# Changing a nanobody against an SH3b domain-containing protein

The target, a Streptomyces SH3b domain-containing protein: MKLKSLGTALTTAALIGTALTGAVATAGTASAATLPRDCSKALINVKAKETVNVRTSPKTSATAVGIWGKGKKGEVCNDGKAYKGGSYTACGKKSNLWYYGGDKKTGWVPKTCINW

The starting nanobody, numbered sequentially along the chain: EVQLVESGGGVVQPGGSLRLSCAASGFTVSSASLYWYRQAAGIERELIASITKDGDMNYVKSVKGRFTISRDNSENTMYLQMNSLRAEDTGLYYCAKIKDPDLEPDPHLPPSSYYWGQGTLVTVSS

Predicted starting complex, target first:
């Protein structure tokens, strides 16, 4: 009997694959790369205070896929929840909080630039 | 002293309409951003609609085209016209005002950040 195989055998009791899909339970709390992007629960008619880049991830080094122009109406997804990302100074304030949203393209934008 | 008093709730059939009122005192409704929140049983309050002091009106997507927020400055009252009501619109409806005017508005601020009314109950059932 192998010492390692004993412990491994218990974890590969396999059957089932339940452990496999159970591991997927981390999806809602995973790394920043898996942040929610649920626009079915968006806040609508939301305006940007200043023109901001709409980015592929919530950090200033991320690629911009578009802009959200000053005063343009757009959506903020994820029920208006903000998420931690890279630090920035935007719209007169320092923050590390980002929304997922936009007016034409959807992506990550600085929370401080979105008006309510 | 800031006070908010909601009224207009009731029992309606699906597809029906109600108009909610939020009578304000201690401030002028035109000088503040105001909010409607809804609380279904066992769930935290959720933002439904807002009107900024500049008059911009915002909504959650689920009420788009059905609900309209407004205010009447002469009556110092905010309104929520609710049309095409659905069972999922059932809940206790609150109007709210942020306490600190320098606080950045956010639909997920702690409840202690707002003045609240007592709420008015809307029940949509067949």
């Amino acid at each position: 009997m192998k010492l390692k195989s004993l412990g491994t055998a218990l974890t590969t009791a396999a059957l089932i694959g339940t452990a496999l899909t159970g591991a997927v339970a981390t999806a809602g709390t995973a790394s920043a790369a898996t942040l929610p992007r649920d626009c079915s629960k968006a806040l609508i008619n939301v305006k940007a205070k200043e023109t901001v880049n709409v980015r592929t991830s919530p950090k200033t080094s991320a690629t911009a896929v578009g802009i959200w122009g000053k005063g343009k109406k757009g959506e903020v997804c994820n029920d208006g929840k903000a998420y931690k990302g890279g630090s920035y100074t935007a719209c007169g304030k320092k923050s590390n909080l980002w929304y997922y949203g936009g007016d034409k393209k959807t992506g990550w934008v600085p929370k401080t630039c979105i008006n309510w | 002293e800031v006070q908010l008093v909601e009224s207009g709730g009731g029992v309606v059939q699906p597809g029906g309409s109600l108009r909610l009122s939020c009578a304000a005192s201690g401030f002028t409704v035109s000088s503040a951003s105001l909010y409607w929140y809804r609380q279904a049983a066992g769930i935290e309050r959720e933002l439904i609609a807002s009107i900024t002091k500049d008059g911009d009106m915002n909504y959650v997507k689920s009420v788009k085209g059905r609900f309209t927020i407004s205010r009447d400055n002469s009556e110092n009252t905010m309104y929520l016209q609710m049309n095409s009501l659905r069972a999922e619109d059932t809940g206790l409806y609150y109007c709210a005002k942020i306490k600190d005017p320098d606080l950045e508005p956010d639909p997920h601020l702690p409840p202690s950040s707002y003045y609240w009314g007592q709420g008015t109950l809307v029940t949509v059932s067949s």

All structures and binding effects here were computed, not measured.

## Tyrosine in place of Thr52 and Pro107, tryptophan in place of Asp56, asparagine in place of Tyr59

On the target, binder Thr52 touched Trp116, Asp56 paired with Lys47, Tyr59 lay against Ile44, and Pro107 met Leu43, Gly80 and Trp116. This mutant was predicted to bind less avidly than the starting design, the initial reference. The binder shifted. Although Tyr52 and Trp56 gained hydrogen bonds, the salt bridge vanished and Tyr107 missed target Leu43 and Trp116, probably outweighing those gains.

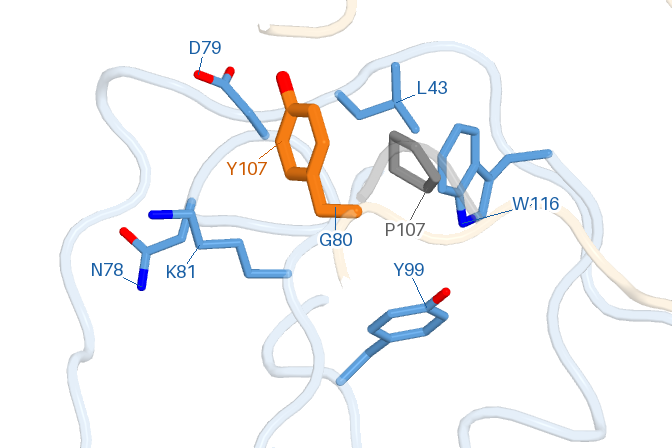
Tyrosine (orange) in place of Pro107 (gray), near target Leu43, Gly80 and Trp116 (blue). Dashes in these pictures mark polar contacts in a single prediction; the discussion ignores those that don't recur across predictions.

## Tyrosine in place of Ser50, lysine in place of Asp56, methionine in place of Asp102, valine in place of Pro105

Besides Asp56's salt bridge, Pro105 rested on target Trp116, Ser50 grazed it, and Asp102 grazed target Lys93. With these changes, the complex was expected to be less stable. No reliable pose emerged, though Lys56 could plausibly repel target Lys47.

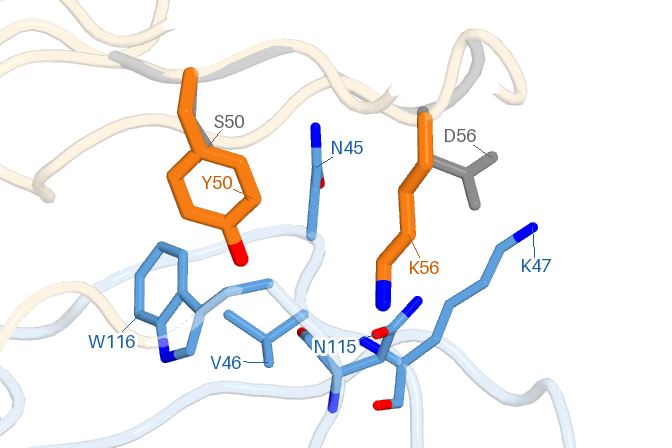
Binder Lys56 and Tyr50 overlaid on the reference pose, near target Lys47 and Trp116.

## Tyrosine in place of Ala32, valine in place of Asn58

Asn58 touched target Trp116, while Ala32 had no lasting contact. With both changes present, the binder's predicted hold tightened greatly, and this became the reference. Val58 settled against target Val46, whereas Tyr32 made no consistent contact. Exchanging a polar amide for a hydrophobic group in a nonpolar patch was the likelier cause, although neither change was tried alone.

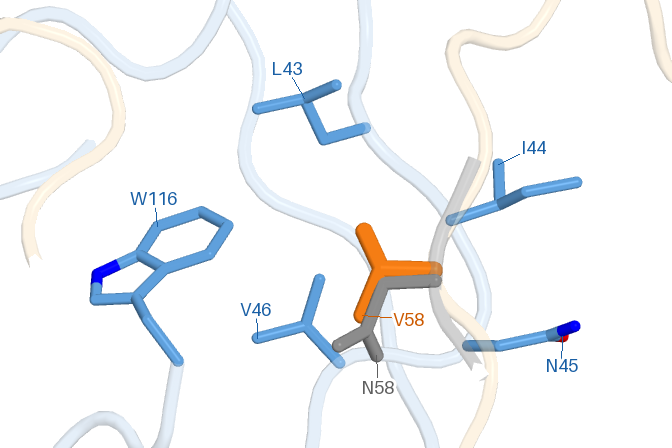
Valine in place of Asn58, near target Val46 and Trp116.

## Serine in place of Thr52, threonine in place of Met57, isoleucine in place of Leu103, tyrosine in place of Ser113

Thr52 skimmed target Trp116, Met57's backbone hydrogen-bonded to target Asn45, and the others lacked regular contacts. The set seemed favorable to predicted binding and was carried forward as the reference. Only Thr57 even brushed the target, at Ile44 and Asn45, so contacts did not explain the gain.

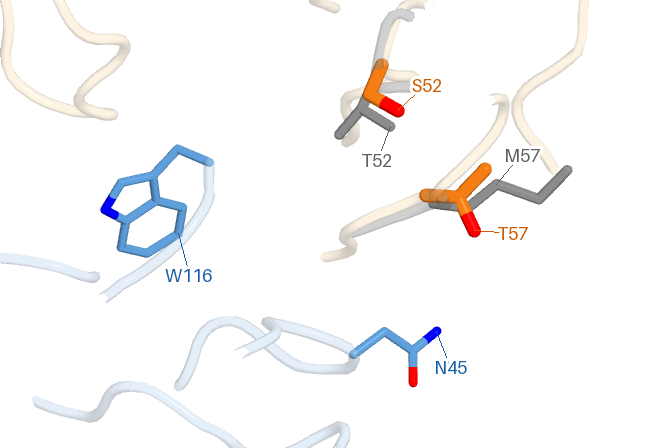
Binder Thr57 and Ser52, near target Asn45 and Trp116.

## Tryptophan in place of Ser33 and Pro107, leucine in place of Asp56, tyrosine in place of Val58

Ser33 had no regular partner, Asp56 paired with target Lys47, and Val58 and Pro107 covered the hydrophobic patch. These changes sharply weakened predicted binding. The binder could not be placed reliably, so crowding by three aromatic side chains was only a guess.

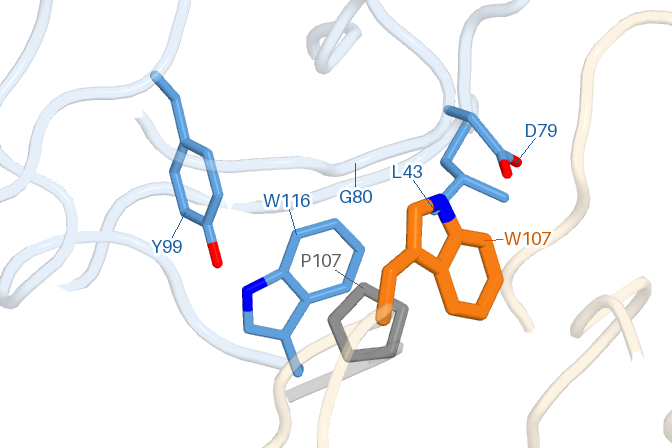
Binder Trp107 overlaid on the reference pose, near target Leu43 and Trp116.

## Isoleucine in place of Tyr59, asparagine in place of Pro105, valine in place of Pro107, tyrosine in place of His108

Tyr59 touched target Ile44, both prolines met target Trp116, and His108 hydrogen-bonded to target Asp79's backbone. The mutant was expected to bind less avidly than the reference. The pose moved and Asn105 added hydrogen bonds, but Val107 lost target Leu43 and Tyr108 lost the Asp79 bond. Removing two prolines may also have loosened CDR3.

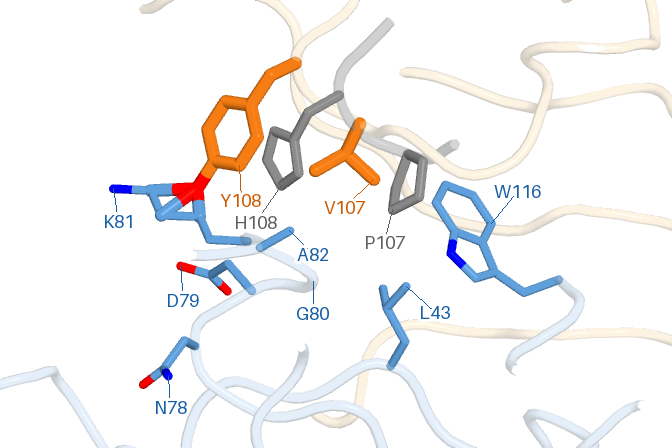
Binder Val107 and Tyr108, near target Asp79, Gly80 and Lys81.

## Arginine in place of Thr57 and Tyr59, tryptophan in place of Glu104, tyrosine in place of Pro107

Thr57 and Tyr59 bordered target Ile44, Glu104 bridged target Lys49 and Lys93, and Pro107 occupied the patch. With these changes, the modelled complex was much less stable. Trp104 touched both lysines without complementing their charge, and Tyr107 left the patch for target Asp79. Both probably hurt.

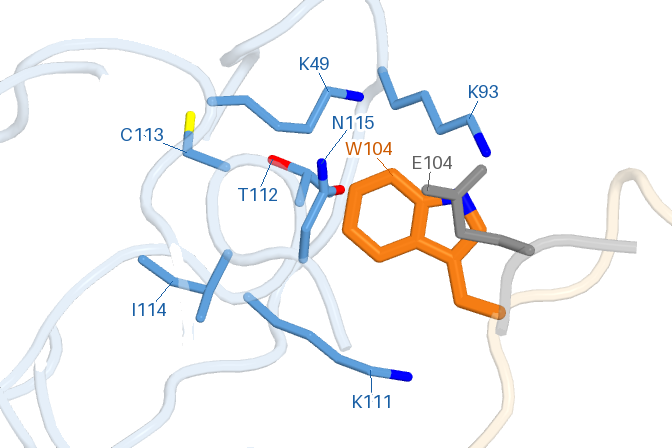
Tryptophan in place of Glu104, near target Lys49 and Lys93.

## Isoleucine in place of Val58, threonine in place of Tyr59

Val58 touched target Val46, and Tyr59 target Ile44. With this pair present, the predicted hold stayed about the same, and the reference stood. Ile58 additionally reached target Leu43 and Trp116, while Thr59 kept the backbone hydrogen bond to Ile44 but lost its packing. The effects may have cancelled.

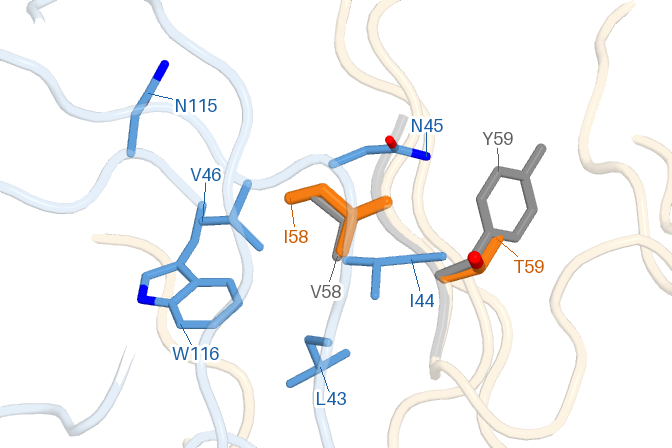
Binder Ile58 and Thr59, near target Ile44 and Val46.

## Lysine in place of Ser52, alanine in place of Val58, tyrosine in place of His108, leucine in place of Tyr114

Val58 met target Val46 and His108 the target's Asp79 loop; the others had no persistent contacts. The combination seemed strongly unfavorable to predicted binding. Tyr108 kept the loop hydrogen bond and Lys52 reached target Asn115, but Ala58 scarcely reached Val46, suggesting that alanine was too small.

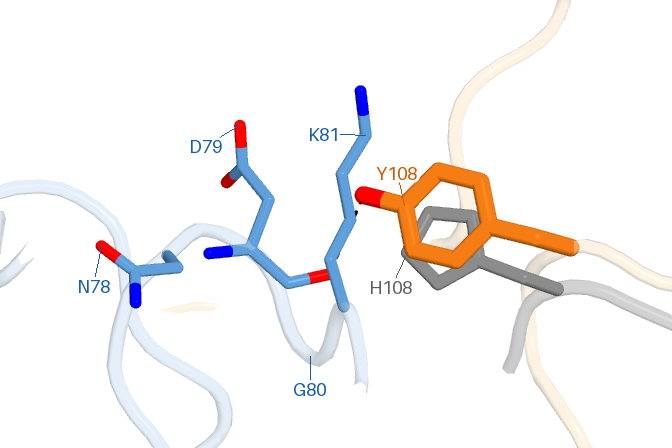
Tyrosine in place of His108, near target Asp79 and Lys81.

## Threonine in place of Ser52, methionine in place of Thr57, asparagine in place of Val58, serine in place of Tyr113

Of these, only Val58 made firm contact, with target Val46. The reversions greatly weakened computed binding. Asn58 merely skimmed the patch, and Tyr32 was still present, which pointed toward valine as the source of the earlier gain.

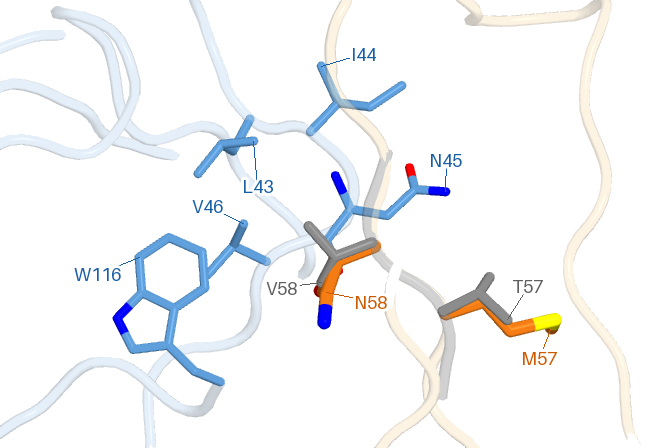
Binder Asn58 and Met57, near target Asn45 and Val46.

## Glutamine in place of Thr57, asparagine in place of Val58

Thr57 brushed target Ile44 and Asn45, and Val58 pressed against target Val46. This mutant was predicted to bind far less avidly. Both new amides made only glancing contact, again implicating lost hydrophobic packing at position 58.

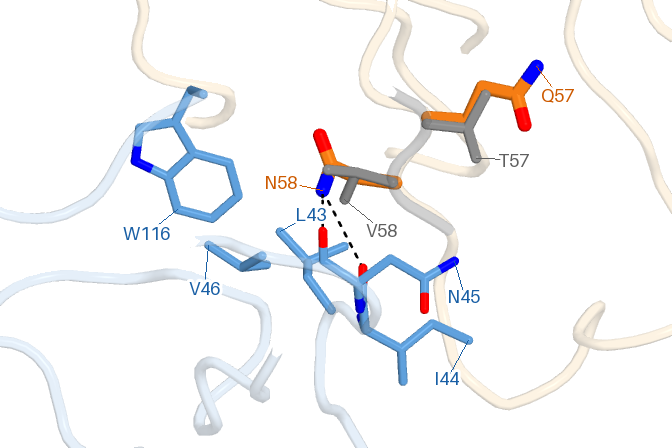
Binder Asn58 and Gln57, near target Ile44 and Val46.

## Serine in place of Thr57, glutamate in place of Val58, isoleucine in place of Pro105, leucine in place of Pro107

Thr57 was peripheral, while the other three covered target Leu43, Val46 and Trp116. Once the binder acquired these changes, the complex was expected to be far less stable. There was no trustworthy pose, but burying Glu58's charge would probably be costly.

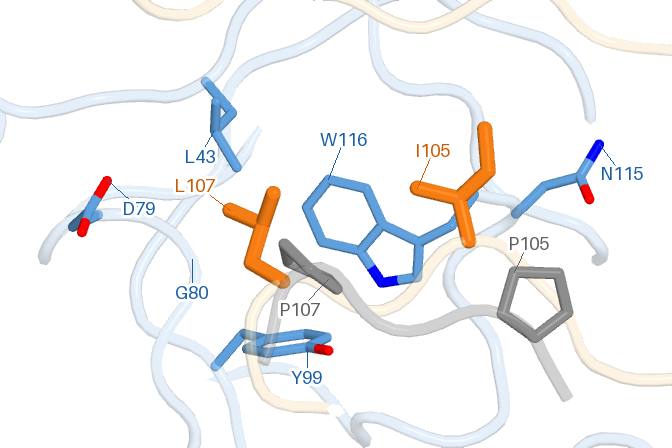
Binder Leu107 and Ile105 overlaid on the reference pose, near target Leu43 and Trp116.

## Glutamate in place of Tyr59, methionine in place of His108

Tyr59 and His108 hydrogen-bonded to the target backbone at Ile44 and Asp79, respectively. With both replaced, the predicted hold loosened. Glu59 preserved the Ile44 contacts, while Met108 touched target Lys4 and Lys81 but lost the Asp79 bond, a plausible cost.

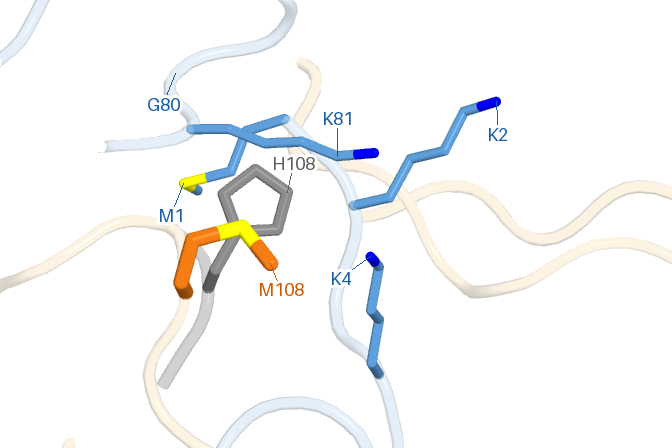
Methionine in place of His108, near target Lys4 and Lys81, with the reference overlaid on the mutant's pose.

## Arginine in place of Tyr59, glutamate in place of Asp106

Tyr59 lay on target Ile44, and Asp106 paired with target Lys111. The pair appeared unfavorable to modelled binding. Glu106 retained the salt bridge and reached target Trp116, while Arg59 kept only the backbone bond. Lost packing may have mattered, though the Thr59 mutant had tolerated that loss.

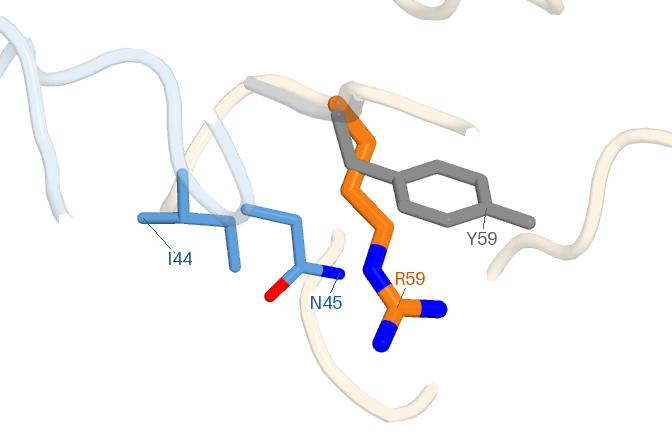
Arginine in place of Tyr59, near target Ile44 and Asn45.

## Tyrosine in place of Val58, isoleucine in place of Tyr59, aspartate in place of Glu104, glutamine in place of His108

The old residues engaged, in order, target Val46, Ile44, the Lys49 and Lys93 pair, and the Asp79 loop. Replacing them greatly weakened predicted binding. The shorter Asp104 reached only Lys93, and Gln108 traded Asp79 for target Ala82. Tyr58 touched more of the patch, but its bulk may have disturbed neighboring contacts.

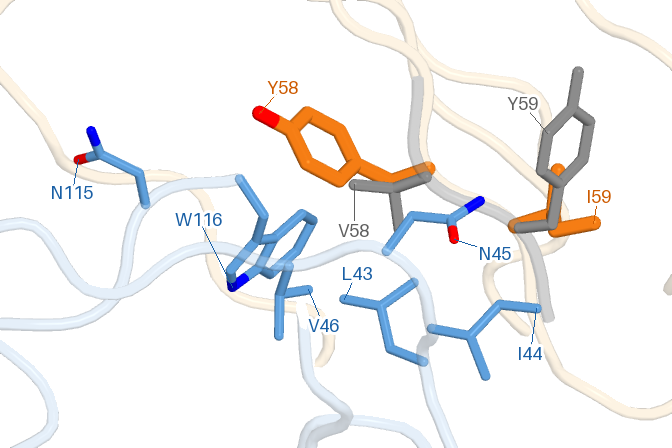
Binder Tyr58 and Ile59, near target Ile44, Val46 and Trp116.

## Lysine in place of Ser31, serine in place of Lys53

Neither residue touched the target consistently. The mutant was expected to bind about as well as the reference, which was retained. The replacements also stayed clear, presumably explaining the indifference.

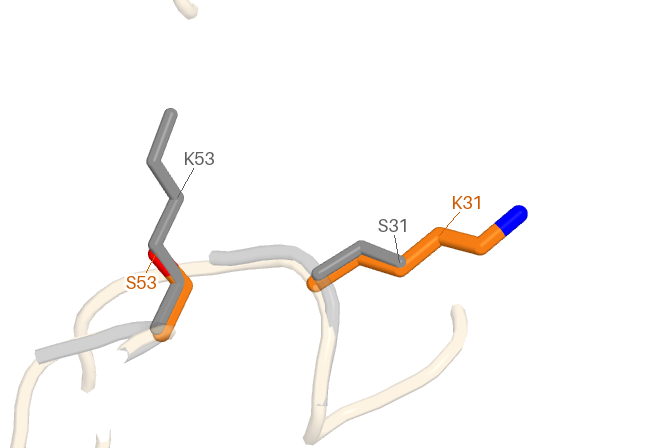
Binder Lys31 and Ser53, with no target residue nearby.

## Tryptophan in place of Ser33 and Glu104, leucine in place of Val58, methionine in place of Pro107

Ser33 lacked a partner, Glu104 bridged the target lysines, and Val58 and Pro107 covered the patch. With these changes, the computed complex was much less stable. Trp33 and Leu58 reached target Trp116, but Trp104 formed no salt bridges and Met107 left the patch, probably the dominant losses.

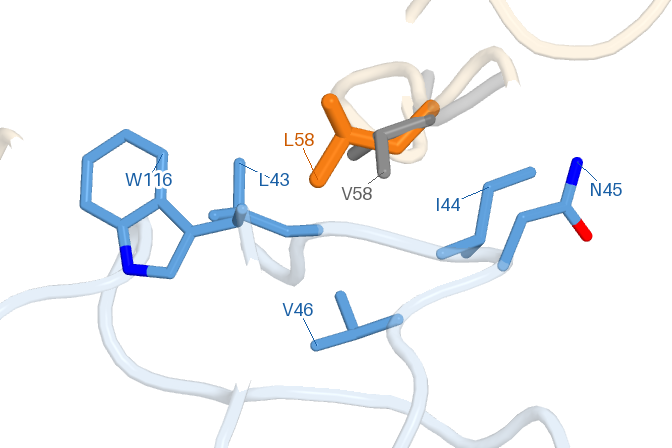
Leucine in place of Val58, near target Leu43, Val46 and Trp116.

## Glutamine in place of Thr57, asparagine in place of Val58, leucine in place of Ile103, phenylalanine in place of Tyr114

Only Val58 was firmly engaged, against target Val46. With this set present, the predicted hold loosened greatly. Asn58 again made only faint contact, and binder Pro107 slipped off target Leu43 and Gly80, suggesting poorer coverage of the patch.

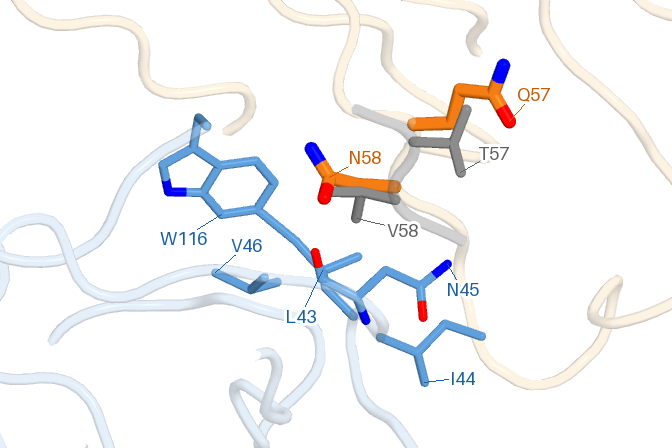
Binder Asn58 and Gln57, near target Leu43 and Val46.

## What this target wants from a binder

The best design carried Tyr32, Ser52, Thr57, Val58, Ile103 and Tyr113, and was predicted to bind far better than the start.

Its sequence: EVQLVESGGGVVQPGGSLRLSCAASGFTVSSYSLYWYRQAAGIERELIASISKDGDTVYVKSVKGRFTISRDNSENTMYLQMNSLRAEDTGLYYCAKIKDPDIEPDPHLPPSYYYWGQGTLVTVSS

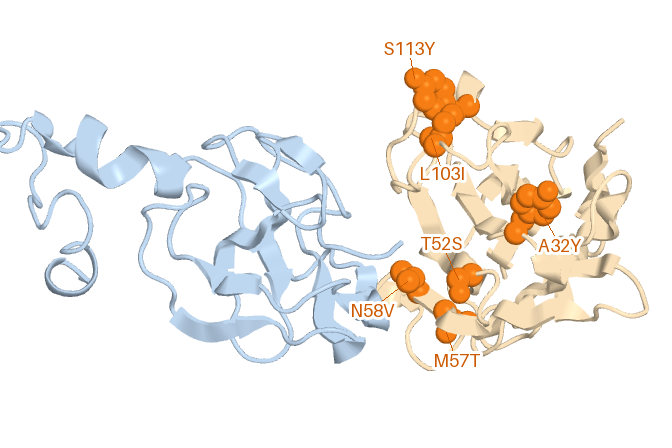
The final complex, with the target pale blue, the binder pale orange and changed side chains as orange spheres.

The predictions favored a compact, branched hydrophobic side chain at binder position 58, against target Val46: valine, or possibly isoleucine. Nearby, Tyr59 and framework Lys61 formed backbone hydrogen bonds with target Ile44 and Ala42, while Leu47 and Val60 covered target Leu43. In CDR3, they favored prolines at 105 and 107 against target Trp116, and histidine at 108 on the target's Asp79 loop. Acidic Asp56, Glu104 and Asp106 complemented target Lys47, Lys49, Lys93 and Lys111.

The predictions argued against polar, tiny or aromatic residues at 58, removing those acids, shortening Glu104 or replacing the prolines. Because every mutant combined changes, each single-position preference remains an inference.